Designing a minibinder for a CopG ribbon-helix-helix protein

The target was a ribbon-helix-helix CopG domain-containing protein from a marine sediment metagenome.

Target sequence: MPIYPFHIPEELYAQARKYADKHDITIAEAIRQFMRNELSNPTLNQRLASVESVVSASWDILKDHQKTFTAAKRIDIDLFNIAKKLSAEVVALRRDITRLGKRG

Starting binder: SLEEKLEENAEKLEEVAEELEELAEKTKDPDLKKAAESLAKFLKSLINIVREVVLKHPKISPKTKKIFIKLMERSIELGKKYIKIAEKKIAAQ

Co-folded model of the target and the binder:
């Protein structure tokens, strides 16, 4: 069984040791689980893709409305609602990114 | 003025988007690269909406301009926070 000496941050080592002791596994296995969870975080990537998709679709709609003079009030309403929706998503993403930083 | 704030925030967003693109080029982690690219595209799309629609269209209300200013400020903060965390993770690898 190959064993590699790794230099890891003291905070991660302490967390991995605590987790390993609680779950009766090796420190190496606890570290591998932490790395898999951080590298396989589909929630963050999914949320970023969703925000990008909403902005792209909103841009296409806004270009259409911009060509119609009688739609001037509609453009303002659409912009306000888009900005409100995106602002909520940005706040939620910031919280998720903050949590990611605390774990790592 | 509201227009001055919108343009100031667009300039800040552009700087953050450029930093995200540089981060995406530095990392070999495909998940970090994809997230940085997606966030950069989001910021660039937001800049385009502000510069081409919000600032140019004659009937955009002050209320709508104010909510875009807030959205832009939150997006700048999001981008800067992501860069800080991602750079720390790259340095730890």
């Amino acid at each position: 069984m190959p064993i590699y000496p790794f230099h890891i941050p003291e905070e991660l080592y302490a967390q991995a040791r605590k987790y390993a002791d609680k779950h009766d596994i090796t420190i190496a296995e606890a570290i591998r689980q932490f790395m898999r969870n951080e590298l396989s975080n589909p929630t963050l990537n999914q949320r970023l893709a969703s925000v990008e998709s909403v902005v792209s679709a909103s841009w296409d709609i806004l270009k259409d409305h911009q060509k119609t003079f009688t739609a001037a009030k509609r453009i303002d309403i659409d912009l306000f609602n888009i900005a409100k929706k995106l602002s909520a998503e940005v706040v939620a993403l910031r919280r998720d990114i903050t949590r990611l930083g605390k774990r790592g | 003025s509201l227009e001055e704030k919108l343009e100031e925030n667009a300039e800040k967003l552009e700087e953050v988007a450029e930093e995200l693109e540089e981060l995406a080029e530095k990392t070999k982690d495909p998940d970090l690269k994809k997230a940085a690219e997606s966030l950069a595209k989001f910021l660039k799309s937001l800049i385009n909406i502000v510069r081409e629609v919000v600032l140019k269209h004659p009937k955009i209300s002050p209320k709508t301009k104010k909510i875009f200013i807030k959205l832009m400020e939150r997006s700048i903060e999001l981008g800067k926070k992501y860069i800080k965390i991602a750079e720390k993770k790259i340095a730890a690898q």

Every structure and binding outcome here was predicted by computation, and none was measured.

The first mutant of the binder was I49V/V53T/S61V. On its second helix, I49 and V53 had rested against target W59, with V53 also reaching target L79. In the following loop, S61 had hydrogen bonded to target D76. Predicted affinity fell sharply. No reliable complex emerged. Smaller or more polar side chains may have weakened the hydrophobic packing, but the three effects could not be separated.

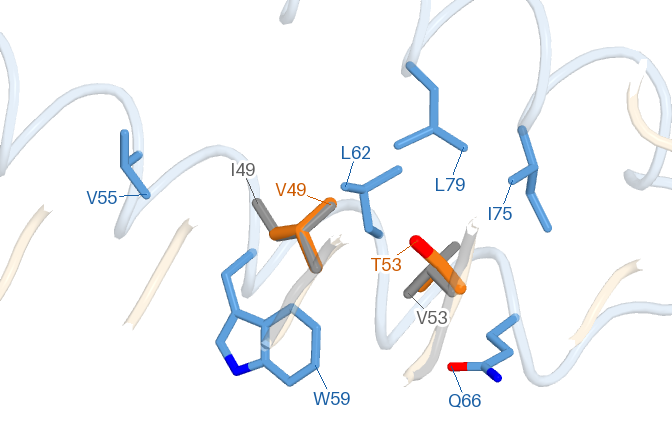
V53T and I49V laid onto the earlier pose near target W59 and L79, with old side chains gray, new ones orange and target residues blue. Only one of the repeated predictions is pictured each time, with dashes for its possible hydrogen bonds; the text goes by what most predictions agree on, which may be fewer bonds.

In F42V/I49Y/E77K/Y82M, the binder's F42 had contacted target V51, V55, L86 and V90, and I49 had met target W59. On the third helix, E77 had grazed target R94 and Y82 had leaned on target I97. The calculation disfavored this mutant and left its placement uncertain. Removing two aromatic rings plausibly cost packing that a new ring at 49 could not replace.

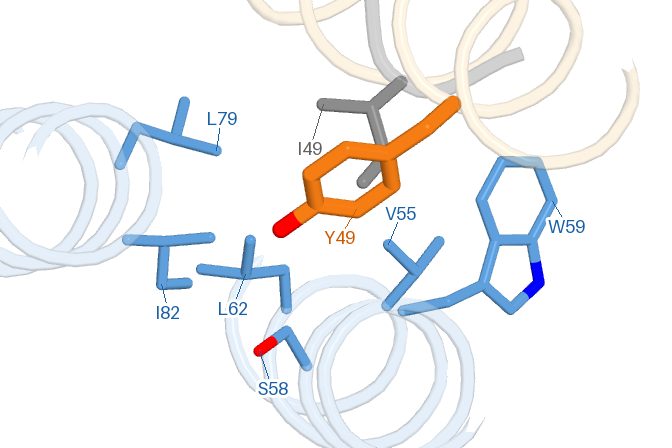
I49Y beside target V55, W59 and L62.

Next came D31S/S61N/S75G/L78I. Binder L78 had nestled among target V90, L93, R94 and I97, and S61 had bonded to target D76. D31 and S75 had only brushed target N45 and V90, respectively. By the model, this mutant was far less likely to bind. It had no dependable pose, but glycine and branched isoleucine both tend to suit a helix less well than the residues they replaced, so the third helix may have suffered.

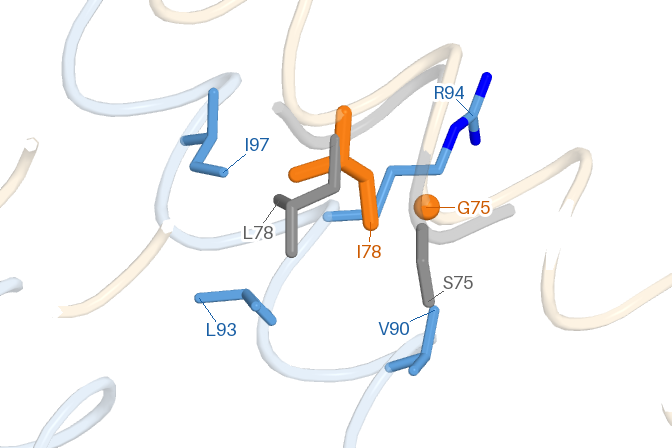
L78I and S75G with target V90, L93, R94 and I97.

V54T/I60D/S75I/L78R changed the same two third-helix positions near target V90, along with V54, which had touched target L79, and loop residue I60, which had touched target D76 and L79. The result was far inferior by the score, and the binder could not be placed with confidence. Charge was a likely problem, with arginine entering a mostly hydrophobic patch and aspartate arriving beside the target's acidic D76.

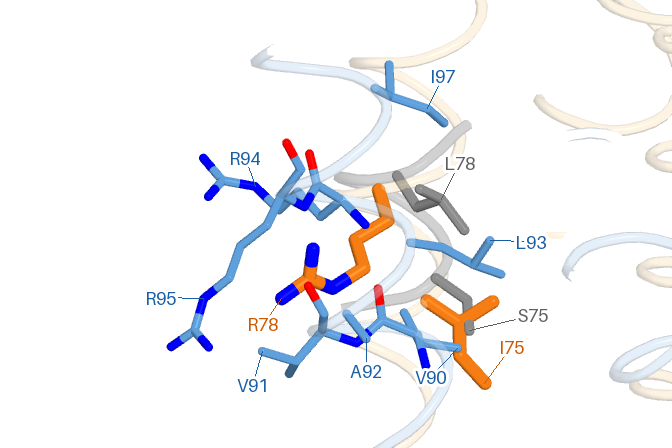
L78R and S75I laid onto the earlier pose, near target V90, L93, R94 and I97.

D31N/S38T/F42W/K89E enlarged the binder ring that had sat against target V51, V55, L86 and V90. Of the other residues, D31 had skimmed target N45, S38 had met target L48, and K89 had lain against target L100. The calculation strongly disfavored the combination and gave no trustworthy arrangement. Tryptophan may have been too bulky, though the charge reversal at 89 could also have mattered.

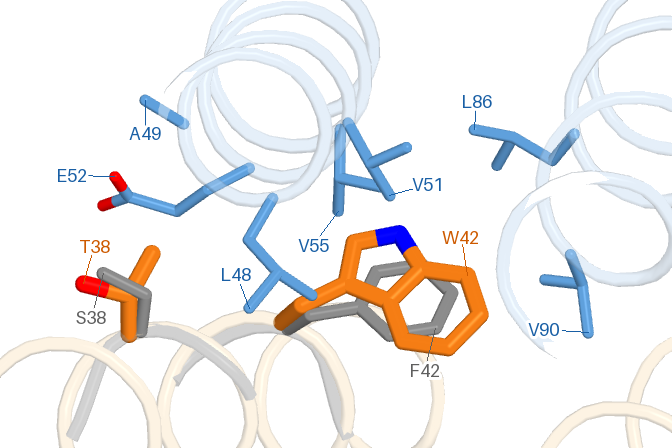
F42W and S38T overlaid on the earlier pose, with target L48, V51, V55, L86 and V90.

In L39V/I60N/I67D/Y82V, binder I67 had packed against target F80, A83 and K84. I60 had contacted target D76 and L79, Y82 had met target I97, and L39 had just reached target L48. These mutations were expected to hurt. The new contacts were uncertain, but exchanging two isoleucines for polar residues probably removed useful hydrophobic surface.

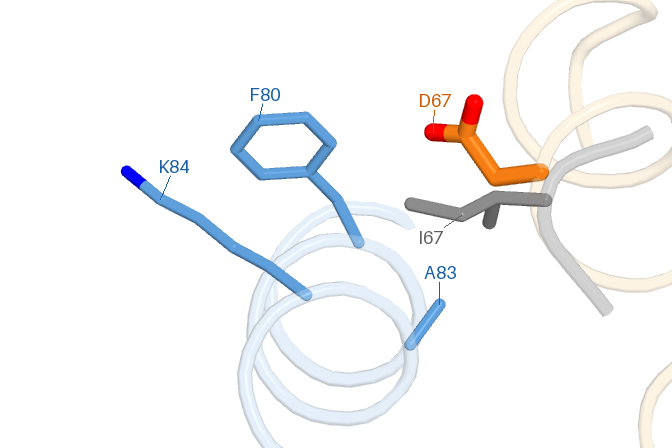
I67D next to target F80, A83 and K84.

F68Y, also made on the starting binder, added a hydroxyl to a third-helix ring that had rested on target L79 and A83. Predicted affinity rose, making this the best design so far. The tyrosine kept both contacts and added a hydrogen bond to the backbone of target L79, the likely source of the gain. Elsewhere, binder L39 settled against target L48 and I85 reached target L100, while R74 let go of target S87 and V91.

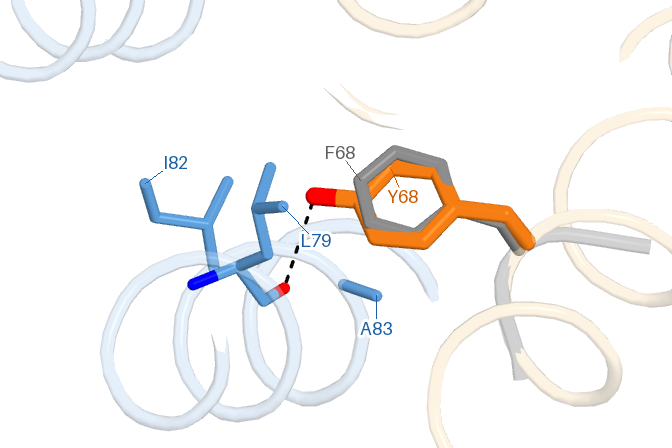
F68Y with target L79, I82 and A83.

With Y68 carried forward, the next mutant was L46V/T64R/I85L. Binder T64 had hydrogen bonded to target D76 and touched target L79. I85 had met target I97, L100 and G101, while L46 had scarcely reached target V55. Binding became much less likely, by the model, with no clear pose. Although arginine can pair with aspartate, it may have been too long for the space that threonine filled.

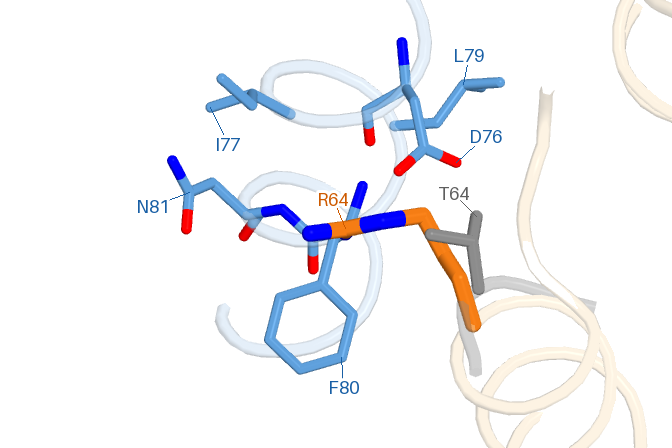
T64R laid onto the earlier pose, near target D76, L79 and F80.

A35L/S38R/I85V altered both contacting helices. Binder A35 had lightly touched target N45 and L48, S38 had rested on target L48, and I85 had contacted target I97, L100 and G101. The calculation favored this mutant, and all three mutations were kept.

The second helix now had different partners. L35 packed against target D96, I97 and L100, while R38 lay on target L93 and formed salt bridges with target E89 and D96. Binder D29 and D31 paired with target R103, and V85 still touched target L100. In exchange, L39 lost target L48, and F42 lost target V51 and V55. Added hydrophobic surface and complementary charge plausibly drew the second helix toward the target's C-terminal stretch, although no mutation was tested alone.

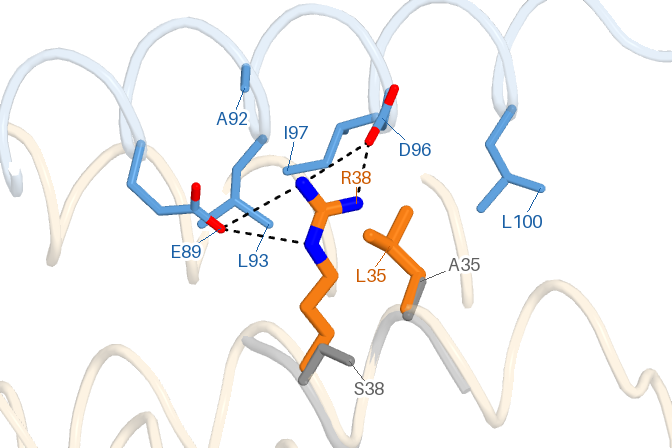
S38R and A35L, with the old binder laid onto the new pose, near target E89, L93, D96, I97 and L100.

L32V/L71A/R74Y followed. In the best design so far, L32 had touched target L100, L71 had covered target A83, L86 and S87, and R74 had regained its hydrogen bond to target S87. Predicted affinity dropped steeply. V32 made no lasting contact, A71 only grazed target A83 and S87, and Y74 lay against target S87 and V91. The binder shifted, gaining contacts with target A72 and F80 but losing its salt bridges to target R103. Shortening the two leucines probably removed packing that had held it in place.

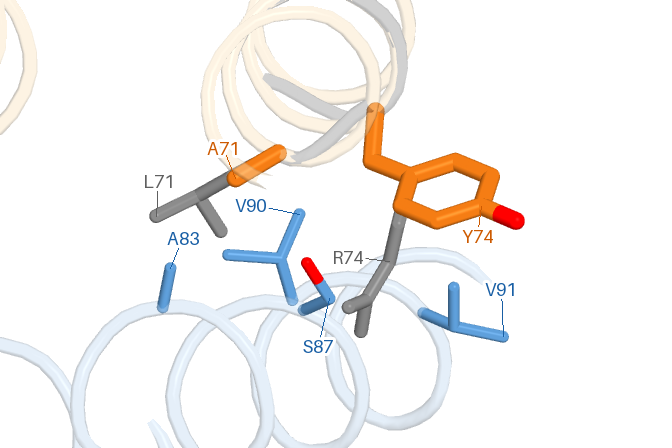
R74Y and L71A, with the old binder laid onto the new pose, beside target A83, S87 and V91.

In D31Y/F42Y/R74Y/L78M, binder D31 had paired with target R103 and R74 had bonded to target S87. F42 had sat among target L86, E89, V90 and L93, and L78 among target V90, L93, R94 and I97. The mutant was inferior by the score. Y42 added a hydrogen bond to the backbone of target L86, and Y74 made one to target R94. However, Y31 traded its salt bridge for contact with target L100, and M78 no longer reached target L93 or I97. The losses apparently outweighed the new bonds.

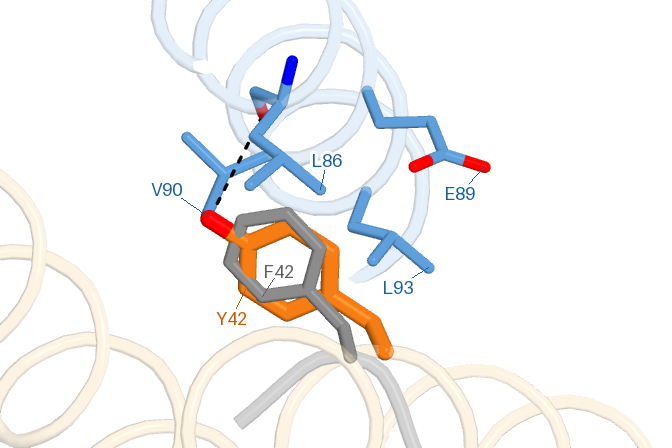
F42Y among target L86, E89, V90 and L93.

D31S/S61Q/K89R changed three polar binder residues. D31 had paired with target R103, S61 had bonded to target D76, and K89 had bonded to the backbone of target L100 and R103. Predicted affinity was about level, and the mutations were not kept. The salt bridges to target R103 disappeared. Q61 retained the backbone hydrogen bond with target D76, R89 still held target L100, and I60 gained target I75. The serine hydroxyl and those salt bridges therefore seemed dispensable, at least in this combination.

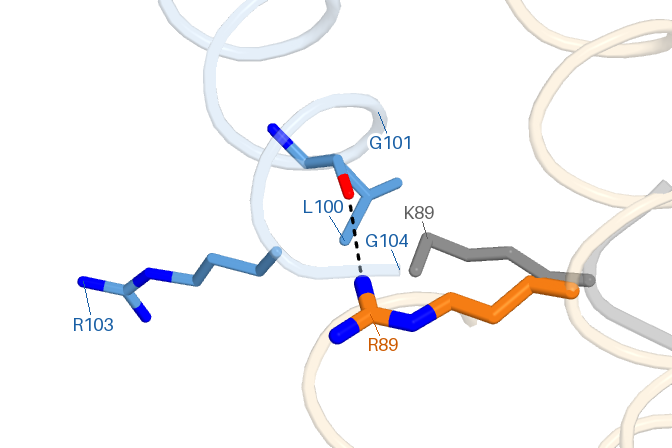
K89R near target L100, G101 and R103.

Then came I60V/K81A/V85E. Binder I60 had touched target L79, and V85 had touched target L100. K81 had contacted target I97 and hydrogen bonded to target T98, while sitting near the like charge of target R94. The calculation showed no real preference, so the best design so far stood. V60 still met target L79, A81 lost steady contact, and E85 touched target G101. Relief from repulsion may have offset the loss of the lysine's contacts.

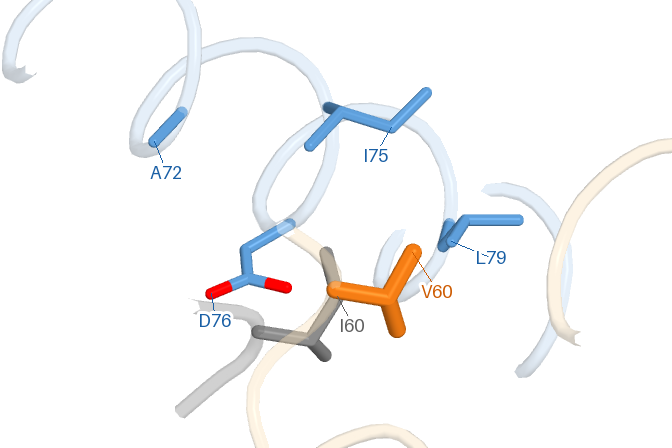
I60V with target A72, I75, D76 and L79.

F42P/L46F/L78F replaced the two binder residues that had shared target V90 and L93, plus L46, which had brushed target L86. The set was expected to hurt badly, and no convincing complex formed. Proline lacks the backbone hydrogen bond donor that a helix needs, so it probably distorted the second helix. The new phenylalanines may also have crowded the interface.

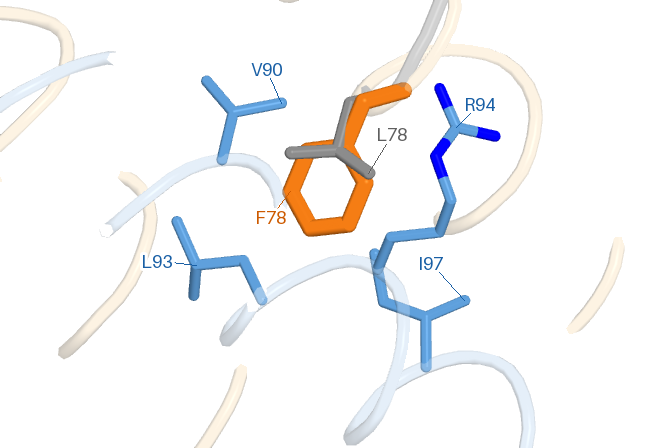
L78F laid onto the earlier pose, among target V90, L93, R94 and I97.

In L32M/V54I/I60V/K63E, binder L32 had contacted target L100, V54 and I60 had both met target L79, and K63 had lacked a steady partner. By the model, this mutant was more likely to bind, and it became the best design so far. M32 and I54 kept the same partners, V60 touched target I75 as well as L79, and E63 stayed free. A closer hydrophobic fit was possible, but such small contact changes did not clearly explain the gain.

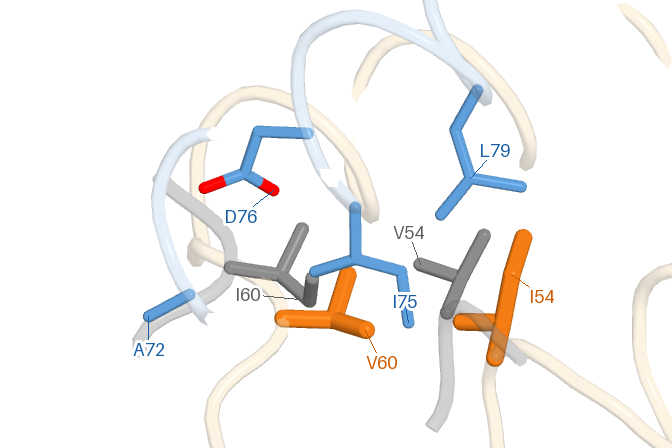
I60V and V54I beside target I75, D76 and L79.

Y68M replaced the binder tyrosine that had packed against target L79 and A83 and, by then, hydrogen bonded to the backbone of both. Predicted affinity fell, so tyrosine stayed. Methionine made only faint contact with target A83. As a single mutation, this suggested that a flexible hydrophobic chain could not stand in for the ring and its hydroxyl.

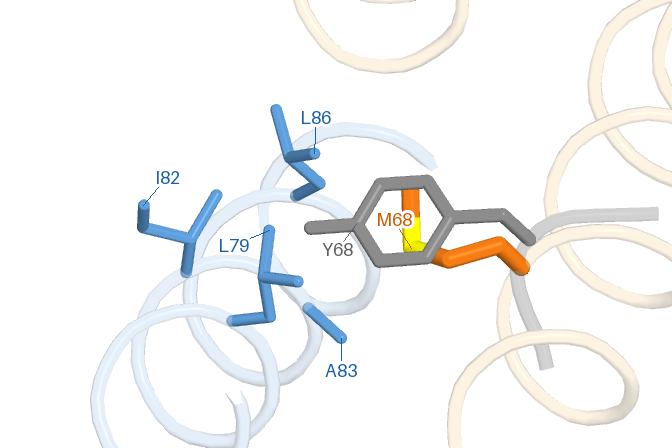
Y68M with target L79, I82, A83 and L86.

The best design overall carried L32M/A35L/S38R/V54I/I60V/K63E/F68Y/I85V. It was far superior to the start by the score, and its interface was predicted with confidence.

Final binder: SLEEKLEENAEKLEEVAEELEELAEKTKDPDMKKLAERLAKFLKSLINIVREVILKHPKVSPETKKIYIKLMERSIELGKKYIKVAEKKIAAQ

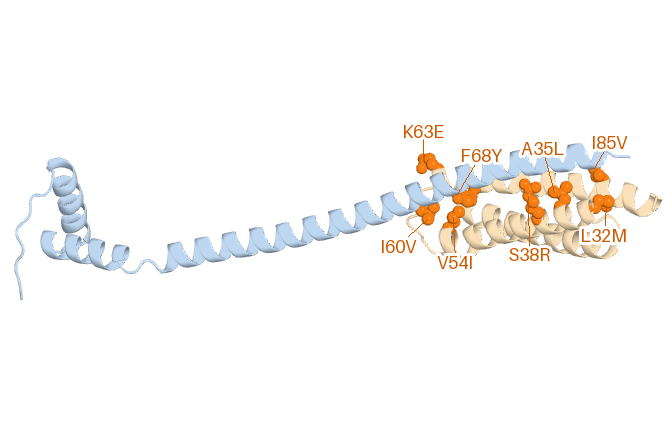
The whole final complex, with the target pale blue, the binder pale orange and side chains that differ from the start as orange spheres.

The predictions favored a binder that covered the target's helical surface from I75 to L100 with hydrophobic side chains. Binder V53, I54 and V60 gathered around target L79, I67 met target F80, and L71 covered target A83 and L86. Farther along, F42 and L78 shared target V90 and L93, while M32, L35, Y82 and V85 surrounded target L100. Tyrosine at binder position 68 had the clearest support, outranking both phenylalanine and methionine in single mutations.

Polar contacts in the favored design included binder R38 between target E89 and D96, and the compact T64 beside target D76. Binder positions 31, 61, 81 and 85 appeared more forgiving. The calculation disfavored combinations that put charge at hydrophobic positions 60, 67 or 78, shrank F42 or L71, lengthened T64, or placed proline or glycine in a helix. Every mutant that replaced L78 also lost predicted affinity, though always alongside other mutations.